Our target was a DUF6457 domain-containing protein from Micrococcales.

Target sequence: MAKPPVTLQPEWTTTLRPWLERIAAQLEVDGVDLDVDRVHLMTGVVAEGVQRSMAPISAFLVGAAVARGASLEEACAAVEAISAPAETVPSAAP

Starting nanobody, numbered sequentially along the chain: QVQLQESGGGLVQAGGSLRLSCAASGTTISGSSVGWYRQAPGKEREFVAAISSSDGTYYADSVKGRFTISRDNAKNTVYLQMNSLKPEDTAVYYCAVAVKSGGERFPETYWGQGTQVTVSS

Every structure and outcome here was computed, so "better" and "worse" refer to predictions and never to measured affinity.

The first variant changed the binder's serine 54 to aspartate, tyrosine 58 to tryptophan and phenylalanine 106 to methionine. In CDR2, Ser54 had grazed target Arg38 and Leu41, and Tyr58 had rested on Pro5. In CDR3, Phe106 had nestled among target Trp12, Arg17, Leu20, Glu21, Ala24, Leu34 and Val36. The predicted binding outlook was strongly negative against the parent, meaning the best design so far, here the starting one. No reliable complex emerged, so no single mutation could be blamed.

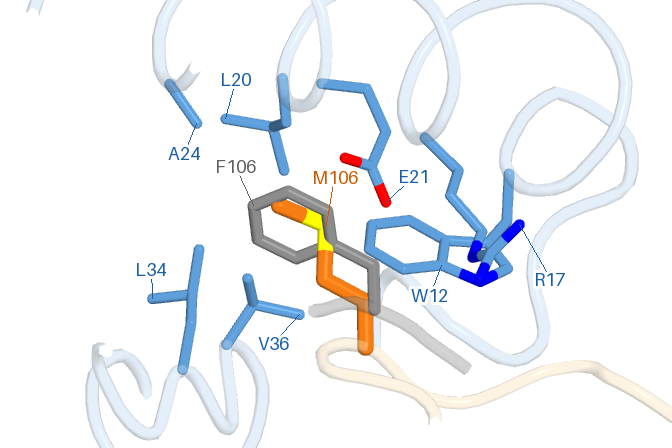
Phenylalanine 106 to methionine near target Trp12, Leu20 and Leu34, with the old side chain gray, the new one orange and target residues blue. These views use one predicted model apiece and draw its polar contacts as dashes; only those that persist from model to model count as bonds in the text.

Next, tyrosine 58 to phenylalanine and valine 97 to isoleucine accompanied phenylalanine 106 to methionine, in that largely hydrophobic pocket. Tyr58 had lain on target Pro5, and Val97 had skimmed Leu8. Predicted binding went far down from the parent's. Positions 58 and 97 kept their contacts, but Met106 no longer reached target Trp12, Ala24 or Val36, and binder Arg105 lost its salt bridge to Glu21. A flexible chain may have filled the pocket less well than a ring, though that mutation was not isolated.

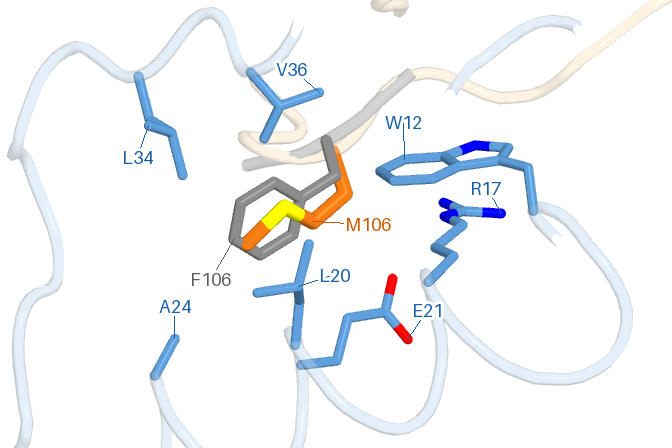
Phenylalanine 106 to methionine among target Trp12, Arg17, Leu20 and Val36.

Another variant combined tyrosine 58 to histidine, alanine 98 to isoleucine, lysine 100 to arginine and glutamate 108 to serine. On the target, Tyr58 had touched Pro5, Ala98 had touched Thr7, Lys100 had hydrogen-bonded to the Leu34 backbone, and Glu108 had brushed Arg17. Its modelled affinity seemed much lower than the parent's. The binder could not be placed with confidence, leaving no contacts to explain why.

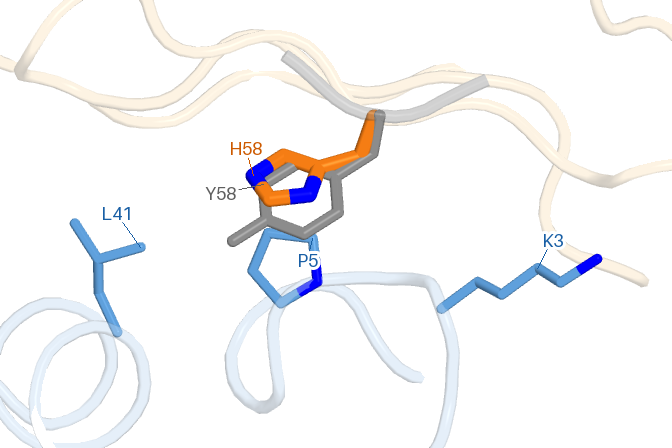
Tyrosine 58 to histidine near target Lys3, Pro5 and Leu41.

Then came tyrosine 58 to phenylalanine alone, removing the hydroxyl from the ring on target Pro5. In sum, predicted binding moved in neither direction, and the parent stayed. Phe58 still lay on the proline, and binder Glu108 settled against target Arg17. The hydroxyl appeared dispensable, which pointed to positions 97 and 106 for the earlier loss involving Phe58.

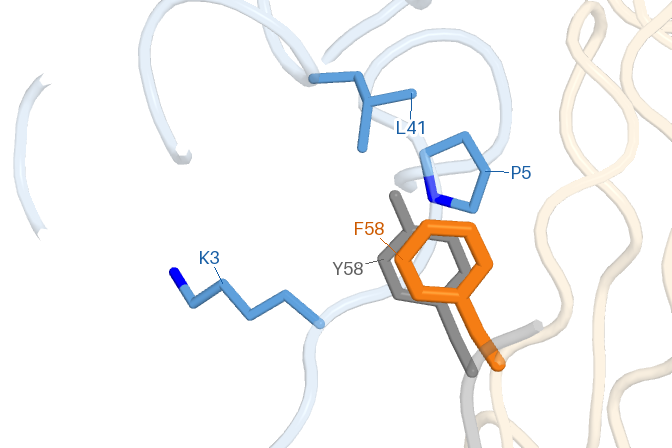
Tyrosine 58 to phenylalanine beside target Lys3, Pro5 and Leu41.

Phenylalanine 106 to glutamine put a polar amide where the ring had met target Trp12, Leu20, Leu34 and their neighbours. Were the binder to take this on, the expected result would be a loss of binding. Gln106 touched target Arg17 and Leu20 and hydrogen-bonded to the Leu34 backbone, but binder Lys100 lost its own bond there, and Arg105 parted from target Glu21. The new polar contact probably could not repay the lost hydrophobic burial.

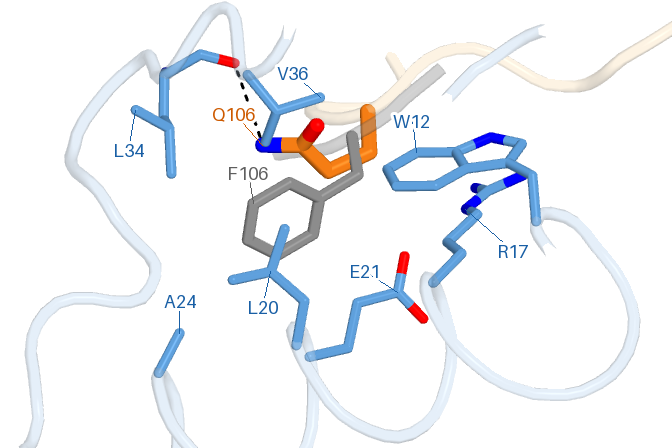
Phenylalanine 106 to glutamine among target Trp12, Arg17, Leu20 and Leu34.

In CDR2, serine 53 to proline replaced a residue that had hydrogen-bonded to target Asp35. The computed outlook for binding was sharply negative. Pro53 only grazed the aspartate, and binder Lys100 again let go of the target's Leu34 backbone. Proline offers neither a hydroxyl nor a backbone NH, and it restricts the loop, so both lost bonding and altered shape could have contributed.

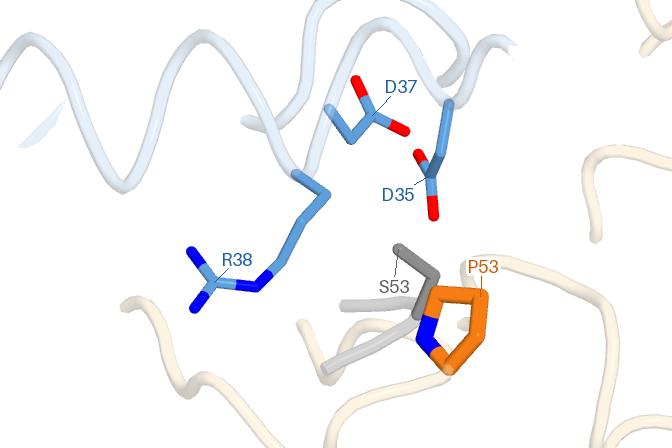
Serine 53 to proline beside target Asp35, Asp37 and Arg38.

Glycine 35 to glutamate, serine 53 to arginine and serine 54 to threonine came together. Gly35 had lain just within reach of target Leu8, Ser53 had bonded to Asp35, and Ser54 had skimmed Arg38 and Leu41. With these on the binder, predicted binding fell far below the parent's. No trustworthy arrangement was found. Large charged side chains may have crowded places that had held small ones, but that remained a guess.

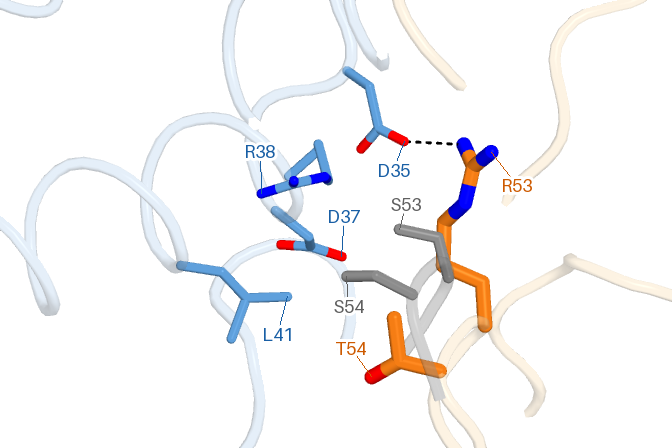
Serine 53 to arginine and serine 54 to threonine near target Asp35, Asp37, Arg38 and Leu41.

Back in CDR3, arginine 105 to leucine replaced a side chain that had formed salt bridges with target Glu21 and Asp30, touched Ala24 and hydrogen-bonded to the Val29 backbone. This variant's predicted affinity came out higher, and it became the parent. Leu105 settled against Val29 and Val32 in a target loop. Exposed salt bridges often yield little once the cost of shedding water is paid, so covering those valines was plausibly worth more.

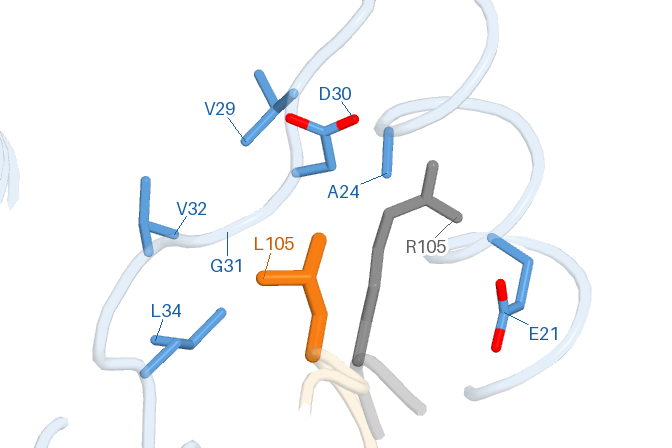
Arginine 105 to leucine near target Glu21, Val29, Asp30 and Val32.

In CDR1, serine 30 to lysine altered a position with no consistent target contact. The net direction of modelled binding was flat, so the mutation was set aside. Lys30 found no lasting partner either, and its charge presumably faced solvent.

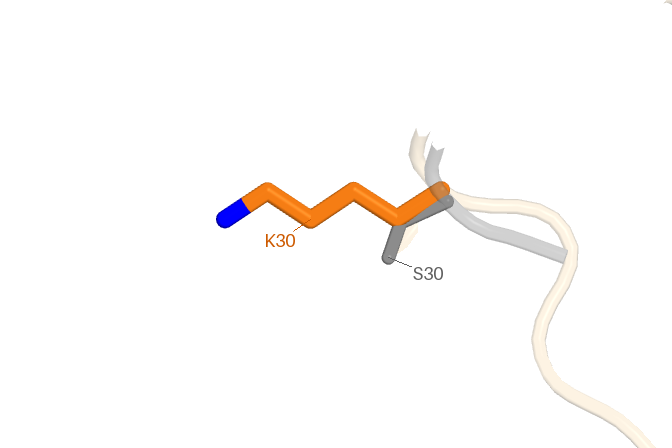
Serine 30 to lysine, with no target residue close enough to draw.

The next variant brought valine 34 to alanine, serine 52 to isoleucine and serine 54 to asparagine. Each old residue had touched the target only lightly: Val34 at Leu8, Ser52 at Pro5, and Ser54 at Arg38 and Leu41. Adopting them was predicted to improve binding, and all three were carried forward. Ile52 now pressed against target Pro5, Asp37 and Leu41, and Asn54 against Arg38. Ala34 remained marginal, while binder Ala98 lost target Thr7. Fuller packing by CDR2 was a likely reason, though this variant could not divide the credit.

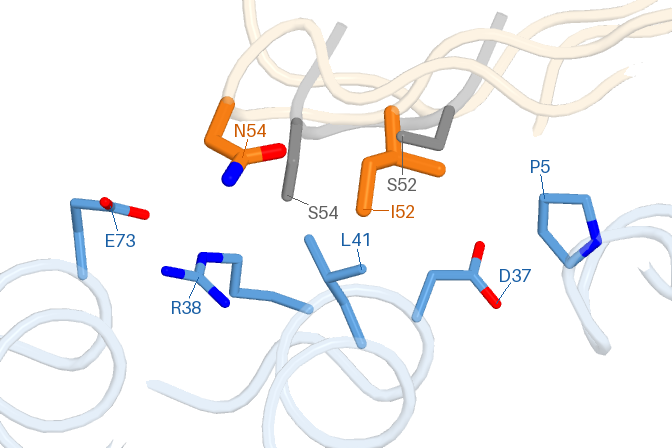
Serine 52 to isoleucine and serine 54 to asparagine near target Pro5, Asp37, Arg38 and Leu41.

Serine 101 to glycine removed a CDR3 side chain that had made no regular contact with the target. The predicted outlook was neutral, and the parent was kept. Gly101 also stayed clear of the target, and any added flexibility seemed to matter little.

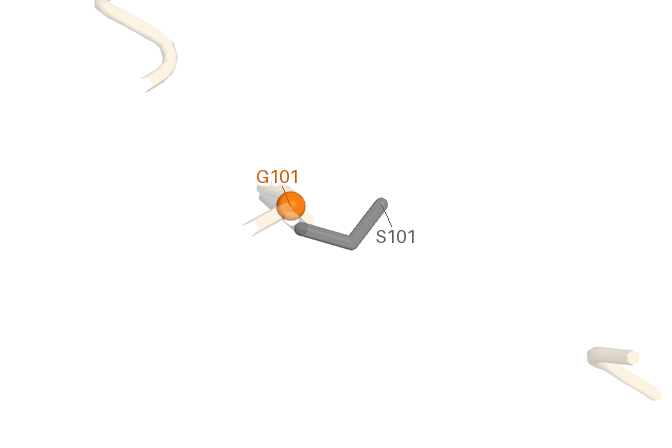
Serine 101 to glycine, with no target residue near enough to show.

Serine 30 to lysine and serine 101 to glycine then returned alongside glycine 56 to threonine and glutamate 108 to isoleucine. Of the old residues, only Glu108 had met the target, faintly, at Arg17. Computed binding went up, and all four mutations entered the parent. Thr56 reached target Leu41, and Ile108 lay against Arg17, whose long aliphatic stem can suit a hydrophobic neighbour. Lys30 and Gly101 still had no steady partners and had each been neutral alone, so Thr56, Ile108 or both probably supplied the gain.

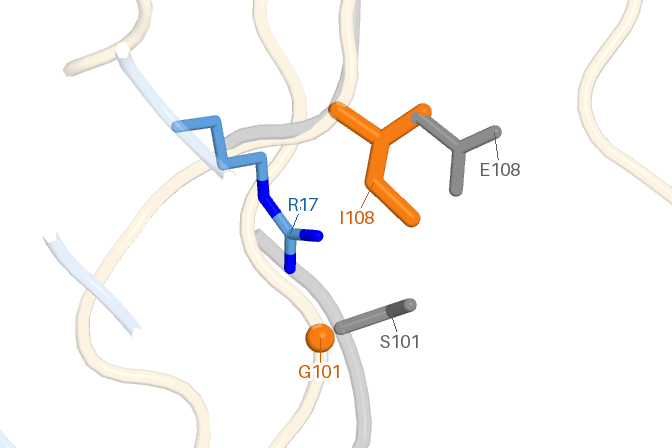
Glutamate 108 to isoleucine and serine 101 to glycine, with target Arg17.

Isoleucine 52 to glutamate introduced a charge where the binder had contacted target Pro5, Asp37 and Leu41. The variant's affinity was predicted to be lower than the parent's. Glu52 kept Pro5 and Asp37 but lost Leu41, and binder Asn54 slipped off target Arg38. A carboxylate was likely a poor match for both the leucine and the negatively charged aspartate.

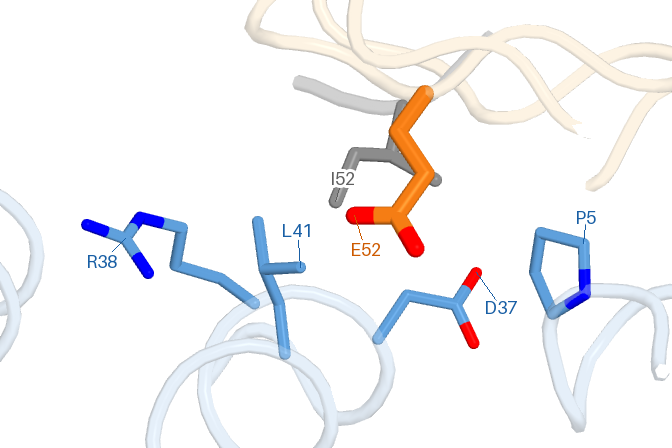
Isoleucine 52 to glutamate among target Pro5, Asp37, Arg38 and Leu41.

Alanine 34 to tyrosine and tyrosine 59 to glutamine were joined by isoleucine 108 to glutamate. Ala34 had grazed target Leu8, Tyr59 had grazed Met1 and Ala2, and Ile108 had leaned on Arg17. Overall, predicted binding pointed downward. Tyr34 and Gln59 made only faint contacts, and Glu108, despite its complementary charge, scarcely reached the arginine. Binder Phe106 did pick up target Ala24. The loss fitted a preference for packing at 108, but the other mutations could have shared responsibility.

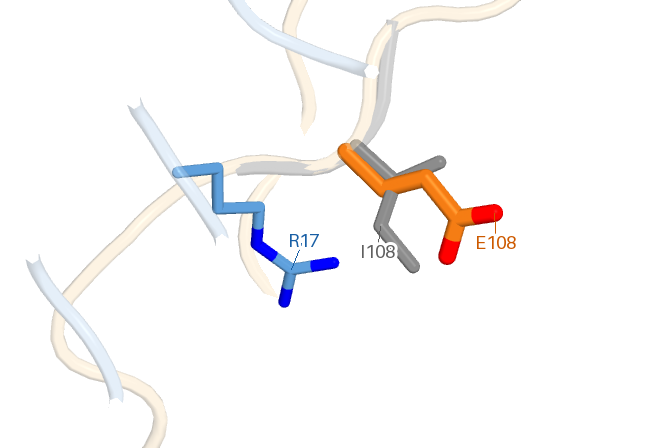
Isoleucine 108 to glutamate beside target Arg17.

Isoleucine 52 to serine restored the starting residue in place of the side chain spanning target Pro5, Asp37 and Leu41. Were it adopted, binding would be expected to weaken. Ser52 merely brushed Leu41, and new contacts from binder Tyr58 to target Leu41 and binder Phe106 to target Ala24 did not compensate. This isolated the isoleucine's value: with both a charged and a small polar replacement faring worse, hydrophobic bulk seemed to be what mattered.

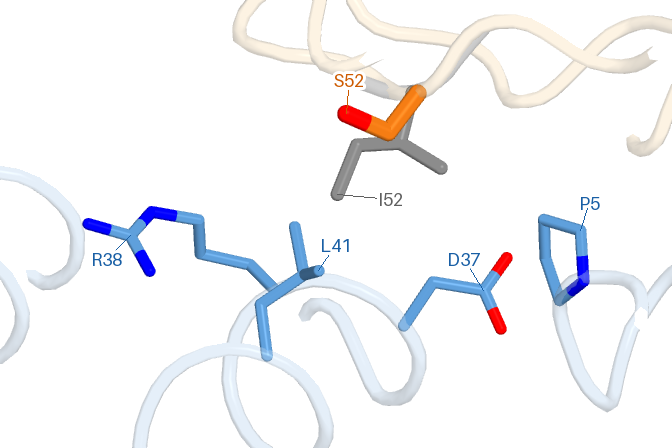
Isoleucine 52 to serine among target Pro5, Asp37, Arg38 and Leu41.

A further CDR2 variant carried isoleucine 52 to proline, threonine 56 to alanine, tyrosine 58 to arginine and tyrosine 59 to valine. On the target, Ile52 had covered Pro5, Asp37 and Leu41, Thr56 had met Leu41, Tyr58 had lain over Ala2 and Pro5, and Tyr59 had skimmed Met1 and Ala2. The modelled binding outlook was negative. Pro52 retained only Leu41, while Ala56 and Val59 hardly met the target. Arg58 traded its packing for a hydrogen bond to the backbone of target Lys3, which binder Phe47 now touched too. Thinner coverage of Pro5 and Leu41 was a plausible shared cause.

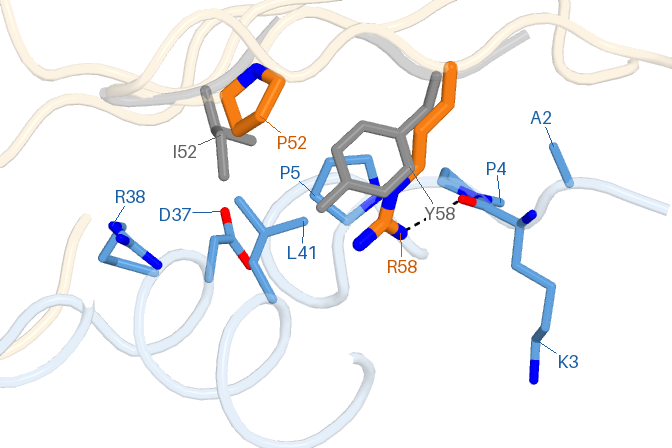
Tyrosine 58 to arginine and isoleucine 52 to proline near target Lys3, Pro5, Asp37 and Leu41.

The best design overall carried Lys30, Ala34, Ile52, Asn54, Thr56, Gly101, Leu105 and Ile108. It was predicted to bind far better than the starting nanobody, with a confidently modelled interface.

Final sequence: QVQLQESGGGLVQAGGSLRLSCAASGTTIKGSSAGWYRQAPGKEREFVAAIISNDTTYYADSVKGRFTISRDNAKNTVYLQMNSLKPEDTAVYYCAVAVKGGGELFPITYWGQGTQVTVSS

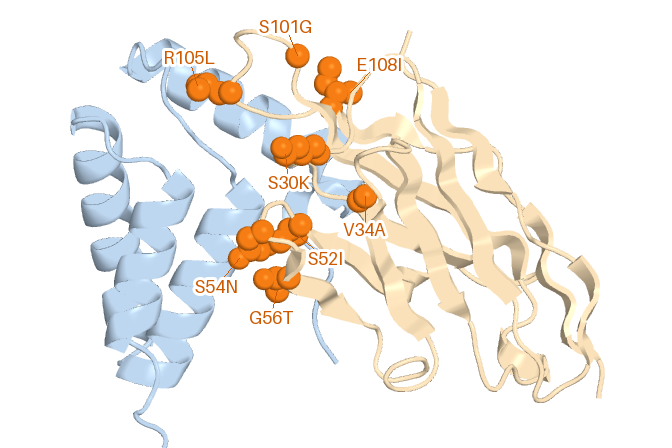
The whole final complex, with the target pale blue, the binder pale orange and side chains differing from the start as orange spheres.

So what did this target want? The predictions favored hydrophobic packing in CDR3: phenylalanine at 106 in the pocket around target Trp12, Leu20, Leu34 and Val36, leucine at 105 against Val29 and Val32, and, less certainly, isoleucine at 108 along Arg17. In CDR2, they favored isoleucine at 52 between target Pro5 and Leu41, and serine at 53 bonding to Asp35. Either tyrosine or phenylalanine served at 58. Asn54 and Thr56 added contacts, although neither was tested alone.

Around these, the best model retained polar links from binder Ser33 to target Asp37 and from Glu104 to Arg17, along with bonds from binder Tyr37, Asp61, Lys100, Pro107 and Thr109 to the target's backbone. Mutations at binder positions 30 and 101 made little difference. The predictions argued against giving up the ring at 106, placing proline at 53, or putting an acidic or small polar residue at 52. They also cautioned against relying on charge pairing where a hydrophobic side chain could cover a nonpolar patch.